User: The target is an archaeal CRM domain-containing protein.

Target sequence: MSALRKRDTKGSKFCAWCQEMKEIPANIRRMAHDRDFRVTLRIGRSGLSDAMYDELNAQLSSRKVVKIKINKGLTDEREERRQIFEEIAERTGSVLVDARGNVAIYWLK

Starting nanobody, numbered sequentially along the chain: QLQLVESGGGLVQAGGSMRLSCAASRNIRVLRIGWHRQAPGKQRELVAKILLKSIKYADSVKGRFTISRDNTKNTVYLQMNSLKVEDTAVYYCAALDLETNQQYWGQGTQVTVSS

This is the structural model for those sequences.
């Protein structure tokens, strides 16, 4: 059985989020794309407070997969929003499974 | 509470360079920090802003100005190169604290570009 070393030598662009998707179990990815998967935490005027992180960490510990939404007023820039979603993953020790618009899905391994 | 102290302004000839600093009184990791400017008779306008790895510039300064930060010194910088008389303004540092959604402004520093 030969181990296939993953080498992406095509082009100069390497997609980091594509690598994260390959590490995410299929059942987790299916759950994340389920139309009935609801937002259970909204980030509003309080911003990225300690209280917000406490709640998100509690949900991740309990449910393992959590969908959040950032209110439009917190950030109006797509790139800023992406950076915030990545910061949240780092702060919670979780994997950012998907992010679209103002919504992101996290998985605690 | 967050305090912002600008420094580095002054008089410079056109074509010259100048570096502005904005020192924050505490950690700036999750602050959106930016530079705005107001020329006489004009509205205050965004010059540049930085949040984490996201940076945005006004079109009028792209390629000439560079915003950067040093989290260990809680300081944001604006390097201004190839200065023009039209860059003359009071430059203000501003921050939005994403943890509290509060906005803070510095006192402003005058930049004057002479021909």
């Amino acid at each position: 059985m030969s181990a296939l070393r993953k080498r992406d030598t095509k082009g100069s662009k390497f997609c980091a989020w594509c690598q994260e998707m390959k590490e995410i179990p299929a059942n987790i990815r299916r759950m994340a794309h389920d139309r009935d998967f609801r937002v259970t935490l909204r980030i509003g005027r309080s911003g990225l407070s300690d209280a917000m992180y406490d709640e998100l960490n509690a949900q991740l510990s309990s449910r393992k997969v959590v969908k959040i939404k950032i209110n439009k007023g917190l950030t109006d820039e797509r790139e800023e929003r992406r950076q915030i979603f990545e910061e949240i993953a780092e702060r919670t020790g979780s994997v950012l499974v998907d992010a679209r618009g103002n919504v992101a899905i996290y998985w605690l391994k | 509470q967050l305090q912002l102290v600008e420094s580095g302004g002054g008089l410079v000839q056109a074509g010259g360079s100048m570096r502005l600093s904005c020192a924050a009184s505490r950690n700036i990791r999750v602050l959106r920090i930016g530079w705005h400017r107001q020329a006489p008779g004009k509205q205050r306008e965004l010059v540049a802003k930085i949040l984490l790895k996201s940076i945005k510039y006004a079109d009028s300064v792209k390629g000439r100005f560079t915003i950067s930060r040093d989290n260990t010194k809680n300081t944001v910088y604006l390097q201004m190169n190839s200065l023009k008389v039209e860059d003359t303004a009071v430059y203000y540092c501003a921050a939005l604290d994403l943890e509290t959604n509060q906005q803070y402004w510095g006192q402003g520093t005058q930049v004057t570009v002479s021909s």

The structures and binding effects here are computed, so experiments might show something else.

The first trial is L31->V in the binder's CDR1. What do you expect it to do to binding?

Reply: Probably strengthen it greatly. The starting design has no reliable predicted pose, and V31 makes no lasting contact with the target, so contacts do not explain the gain. The smaller side chain may help shape the loop. This variant becomes the template, the best design so far, on which further replacements are made.

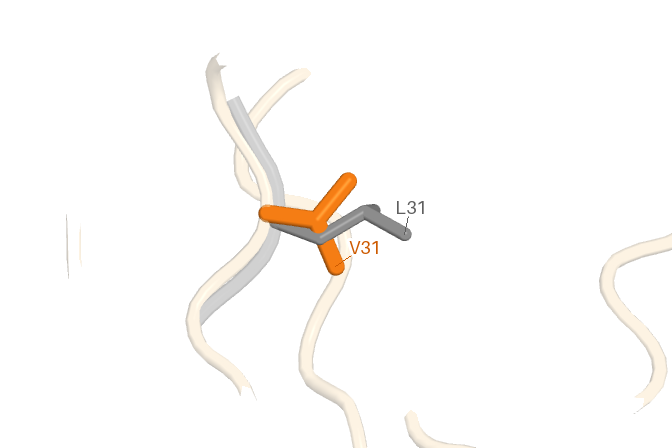
L31->V, with the old side chain gray and the new one orange; target residues, blue in close-ups, are too distant to appear here. Throughout, dashed lines are the polar contacts of just the one model drawn; some don't hold up in repeat predictions, and the text doesn't count them.

User: Rank R29->A, also in CDR1, against the template. Which binds more strongly?

Reply: The template is predicted to, so R29 stays. Arginine forms salt bridges with target E87 and E90, and alanine loses both, which likely explains the drop. Elsewhere, binder K49 trades target D76 for E80, and binder L98 picks up contact with target L48.

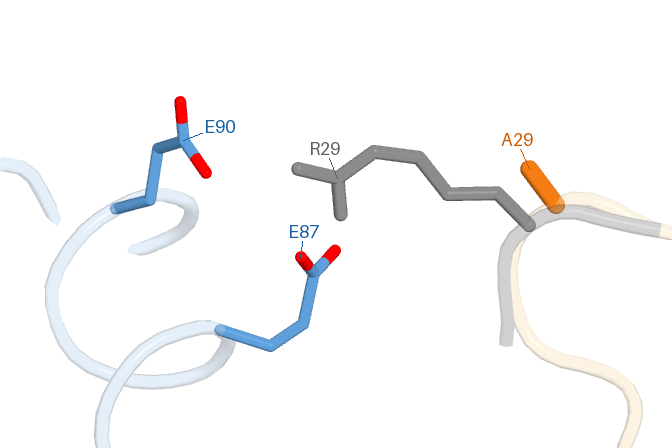
R29->A beside target E87 and E90.

User: In which direction does R29->M push binding?

Reply: Downward in the prediction, leaving the template unchanged. Methionine also loses both salt bridges, while binder K49 again lets go of target D76 and binder L98 meets target L48. With short and long neutral side chains both falling behind, positive charge seems to be what matters.

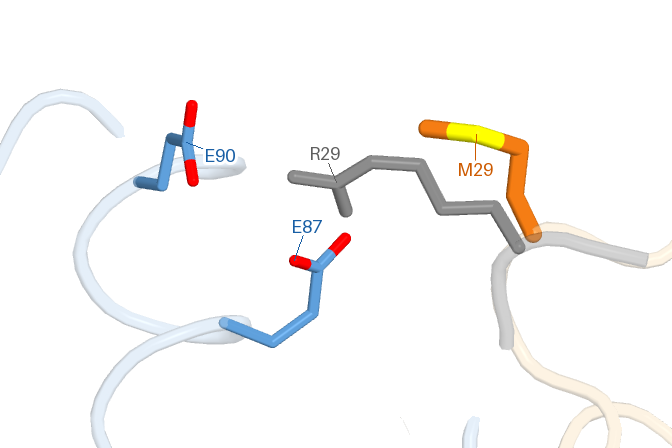
R29->M beside target E87 and E90.

User: Imagine the template with only E99->F, in CDR3. How does its affinity compare?

Reply: Predicted affinity is far lower, so E99 stays. Glutamate only grazes target loop residues S46 to S49 and target R91, yet with phenylalanine the binder has no dependable pose. A bulky, nonpolar ring may fit poorly beside that loop.

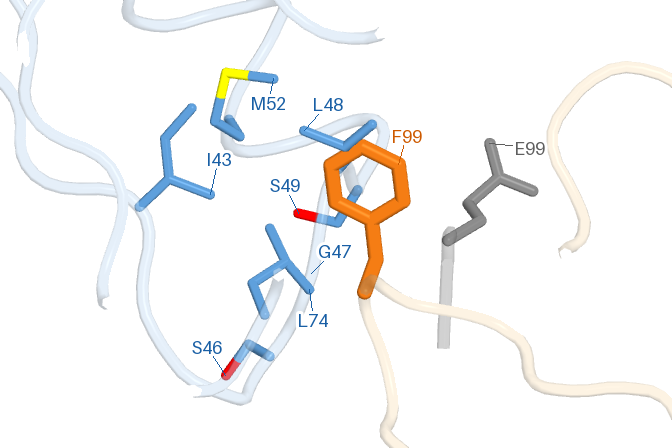
E99->F laid onto the template's pose, with target I43, S46 to S49, M52 and L74.

User: What do you expect from L52->F in CDR2 together with E99->L?

Reply: Much weaker predicted binding, and neither is kept. In the template, binder L52 rests against Q83 on a target helix, while binder E99 skims the target loop. The variant cannot be placed with confidence. Either replacement could be responsible, since this trial does not separate them.

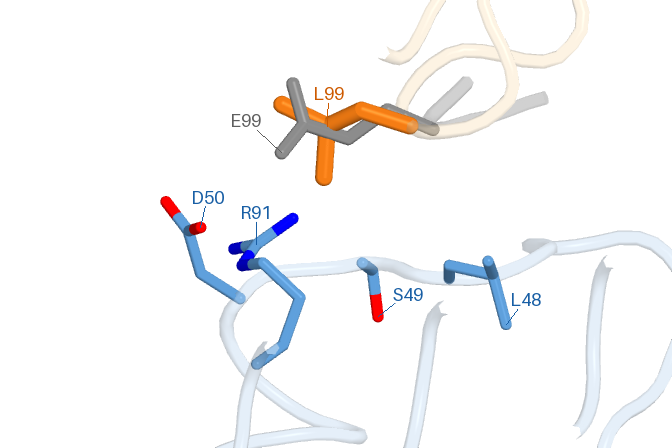
E99->L near target L48, S49, D50 and R91.

User: Which binds more strongly, the template or a variant with S54->D in CDR2?

Reply: The template, according to the prediction, so S54 remains. Both side chains lie against target E79 and E80, but aspartate brings a negative charge close to target E77 and E80, and repulsion is a likely cost. Binder R32 also loses its hydrogen bond to the backbone of target L74.

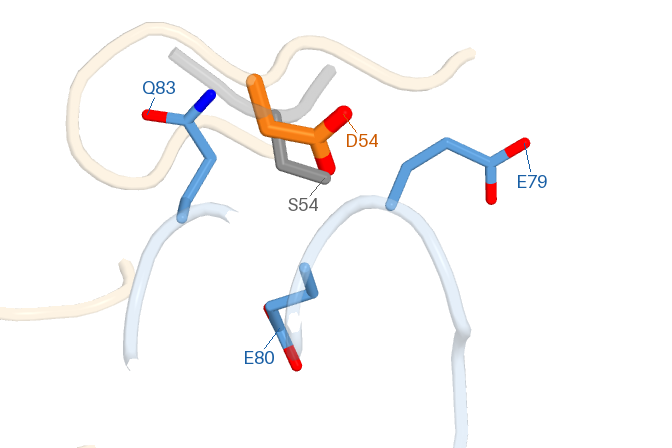
S54->D with target E79, E80 and Q83.

User: Which way does L98->M in CDR3 move binding?

Reply: Upward in the model, and M98 joins the template. It keeps the backbone-to-backbone hydrogen bond with target L48 and the packing against target L74, but gives up target I84. Binder K49 gains a salt bridge with target E80. The flexible methionine may let the interface settle differently, though its own contacts do not explain the gain.

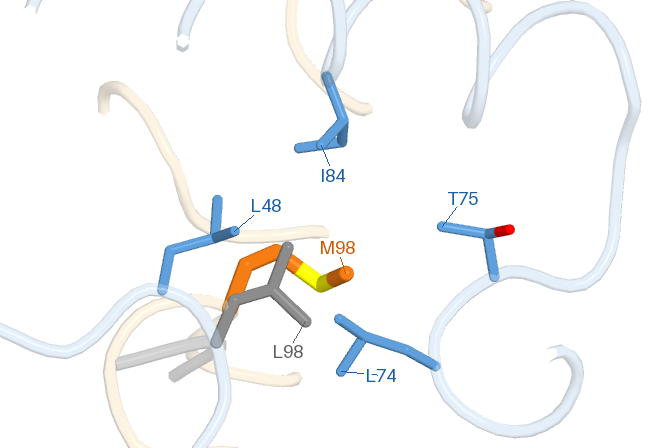
L98->M among target L48, L74, T75 and I84.

User: Suppose only L52->I is changed. How does affinity compare?

Reply: It is predicted to be lower, so L52 stays. In this template, leucine touches target Q83 and I84, whereas isoleucine reaches only Q83. Branching nearer the backbone may fit this helix less well, even though binder R32 gains packing against target E80.

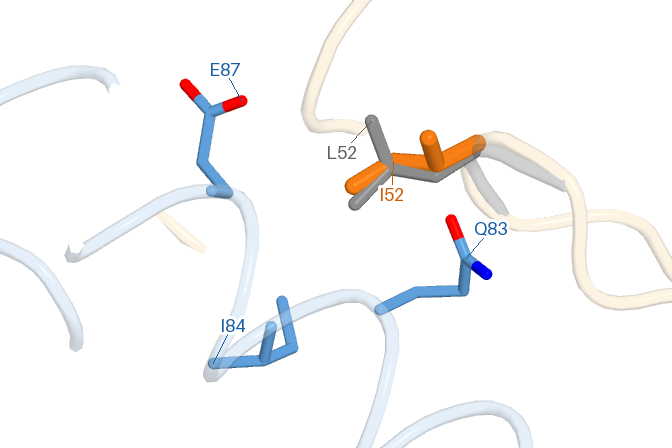
L52->I beside target Q83, I84 and E87.

User: What, if anything, should K53->N in CDR2 do to binding?

Reply: It is expected to weaken it, and K53 is retained. Lysine lies against target Q83 and hydrogen-bonds to it through the binder backbone. The variant adopts a different pose, with asparagine bonding to the backbone of target S46 and L48 and touching L48. These new contacts apparently do not make up for the original arrangement.

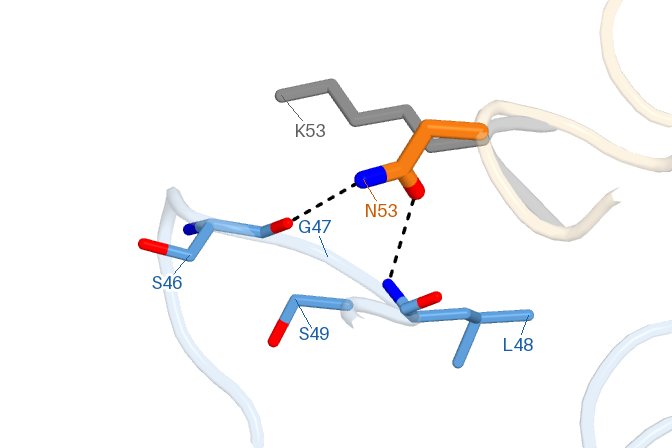
K53->N with target S46 to S49, the template laid onto the variant's pose.

User: Rank the CDR3 pair L96->R and E99->S against the template.

Reply: The variant appears stronger in the prediction, and both replacements enter the template. Binder position 96 has no persistent target contact before or after. Binder E99, which by now packs against target L48 and pairs with target R91, gives way to a serine that only brushes the target loop. Meanwhile, binder R32 and L52 gain packing against target E80 and E87, respectively. A smaller residue by the loop or more positive charge near an acidic surface could help, but neither replacement can be credited alone.

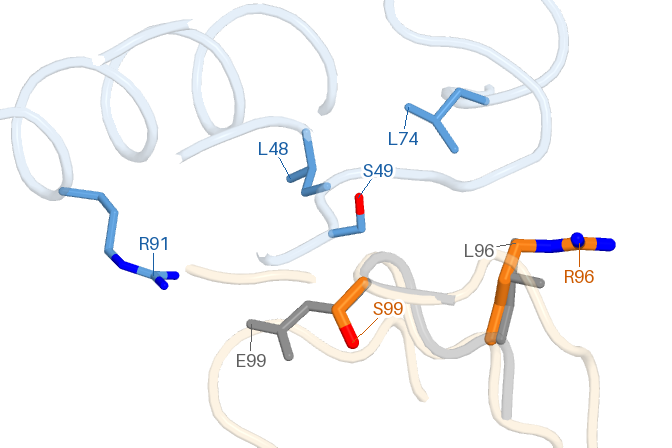
L96->R and E99->S with target L48, S49, L74 and R91.

User: In which direction do S54->K and, in CDR3, T100->Q push binding?

Reply: Sharply downward, as modelled, so both are dropped. Binder S54 sits against target E79 and E80, and binder T100 lightly touches target R45 and S46. With the pair replaced, no convincing pose emerges. Lysine's charge should suit those glutamates, so its size may be the trouble, or the glutamine may be.

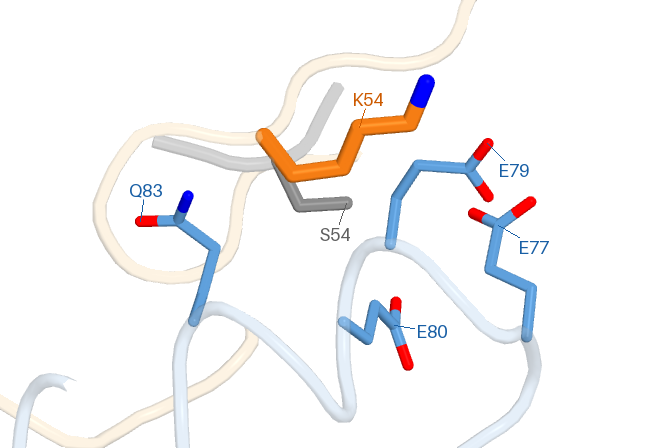
S54->K near target E77, E79, E80 and Q83.

User: Picture the template with just N101->G in CDR3. How does its affinity compare?

Reply: Computed affinity is roughly unchanged, and the template keeps N101. Asparagine leans on target R45 and hydrogen-bonds to its backbone, while glycine hardly reaches target R45 and S46. Binder R32 also loses its packing against target E80. These contacts seem to contribute little.

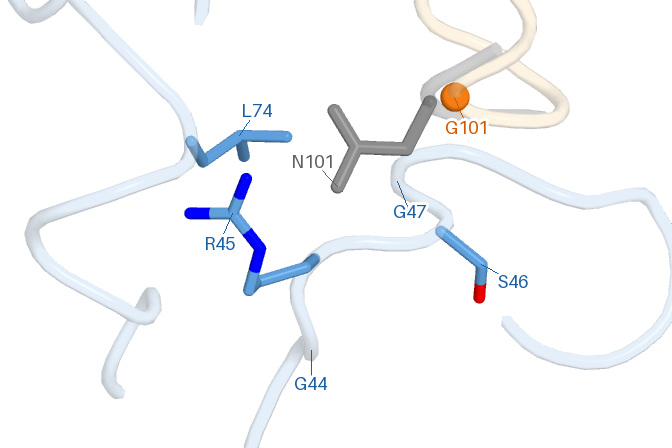
N101->G with target G44 to G47 and L74.

User: What do you expect from the reversal M98->L?

Reply: Essentially no change in predicted binding, so M98 stays. Leucine preserves the backbone bond to target L48 and the contact with L74, and regains target I84, while binder K49 loses its bridge to target E80. Methionine's earlier advantage is absent alongside binder R96 and S99, suggesting that it depends on the neighbours.

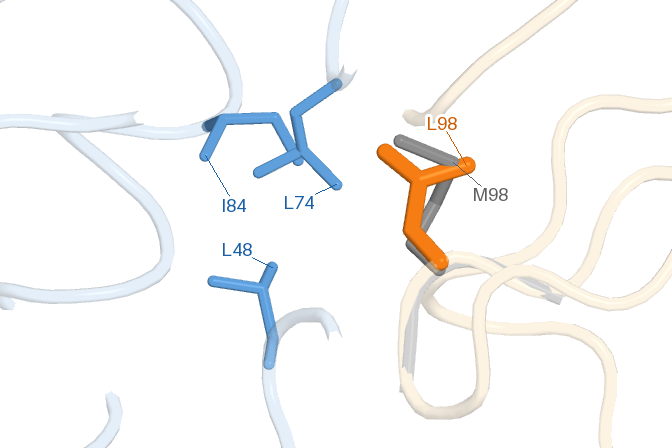
M98->L among target L48, L74 and I84.

User: Which binds more strongly, K53->Y or the template?

Reply: Neither; they look equivalent in the model, and K53 remains. Tyrosine still rests on target Q83, though the backbone hydrogen bond goes, as do binder R32's packing and K49's salt bridge with target E80. Charge seems dispensable here. Given the asparagine result, a side chain large enough to lie along target Q83 may matter more.

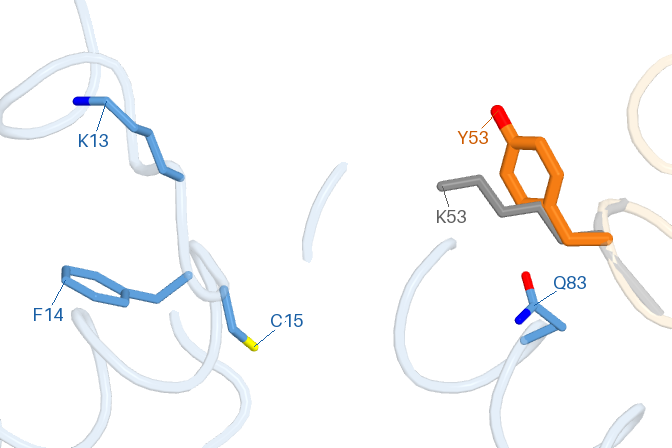
K53->Y with target K13, F14, C15 and Q83.

User: Which way does binding move with V30->K in CDR1 plus K53->N?

Reply: Far downward in the prediction, and neither is carried forward. Binder V30 packs against target E87. Lysine forms a salt bridge there, but also approaches the like charge of target R91. Binder N53 keeps the backbone bond to target Q83 without the packing. Binder S54 gains a hydrogen bond to the backbone of target E80, and binder R32 loses its bridge to target D76. K53->N is unfavorable alone in an earlier template, so the lysine's share is uncertain.

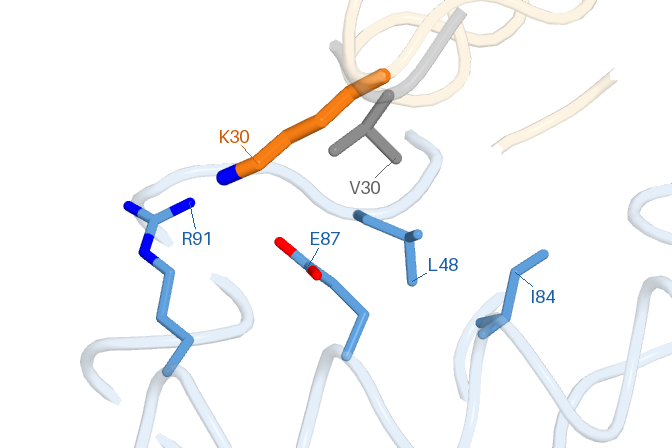
V30->K near target L48, I84, E87 and R91.

User: Imagine R32->K in CDR1 as the only difference. How does affinity compare?

Reply: Predicted affinity is comparable, and R32 stays. Lysine keeps the salt bridges with target D76 and E80 and the packing against E80, but loses the hydrogen bond to the backbone of target L74. Binder K49 and M98 gain contact with target E77 and I84, respectively. Either positive side chain appears to serve.

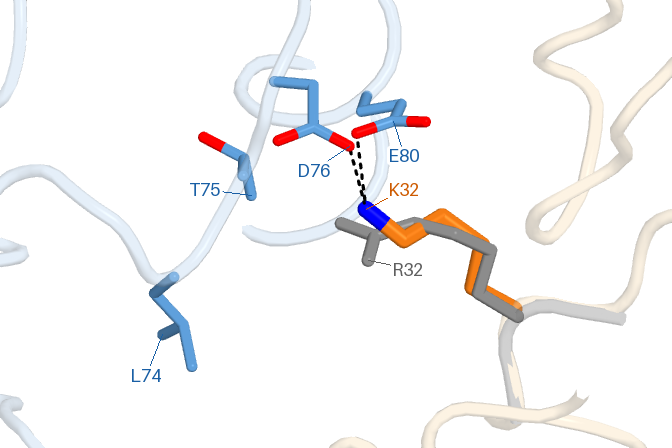
R32->K beside target L74, T75, D76 and E80.

User: What should R32->F together with N101->H do to binding?

Reply: The pair is predicted to weaken it greatly, so the template stands. The variant has no trustworthy pose. Phenylalanine cannot reproduce arginine's salt bridges with target D76 and E80, a plausible cause. However, histidine might also fit poorly where asparagine meets target R45, since tolerating glycine says little about room for a ring.

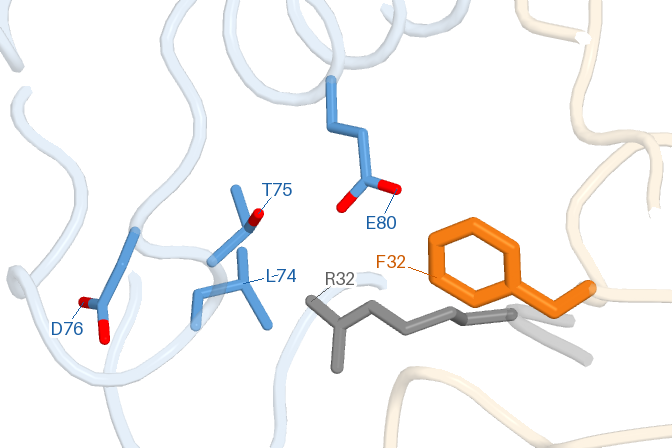
R32->F beside target L74, T75, D76 and E80.

User: Which design is best overall, and what does this target want from a binder?

Reply: The best carries L31->V, L96->R, L98->M and E99->S. It is predicted to bind far better than the start, with a confidently modelled interface.

Final sequence: QLQLVESGGGLVQAGGSMRLSCAASRNIRVVRIGWHRQAPGKQRELVAKILLKSIKYADSVKGRFTISRDNTKNTVYLQMNSLKVEDTAVYYCAARDMSTNQQYWGQGTQVTVSS

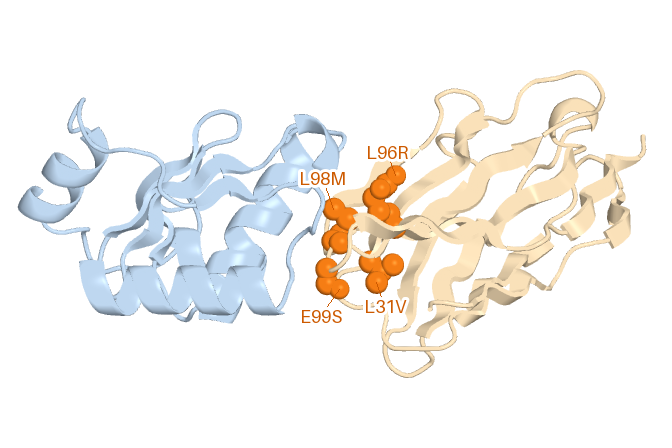
The final complex, with the target pale blue, the binder pale orange and side chains that differ from the start as orange spheres.

The predictions favor positive side chains facing the target's acidic surface. Binder R29 pairs with target E87, and arginine or lysine at binder position 32 pairs with target D76 and E80. Binder K49 bridges target D76, E77 and E80, and binder K56 bridges target E77, though no trial varies either lysine.

Along the target helix from E79 to E87, binder V30, L51, L52, K53 and S54 supply the packing. Leucine is preferred to isoleucine at 52, lysine or tyrosine serves at 53, and small, neutral serine suits 54. In CDR3, methionine or leucine at 98 packs against target L74 while its backbone bonds to target L48. Binder N101's contact with target R45 appears optional. Valine is favored at binder position 31, as is the pair R96 and S99, despite little direct contact.

The predictions argue against removing the binder's charge at 29 or placing asparagine at 53, an acid at 54 or a bulky ring at 99. Lysine at 30 or 54 and phenylalanine at 32 or 52 are also suspect, but that evidence comes only from paired replacements.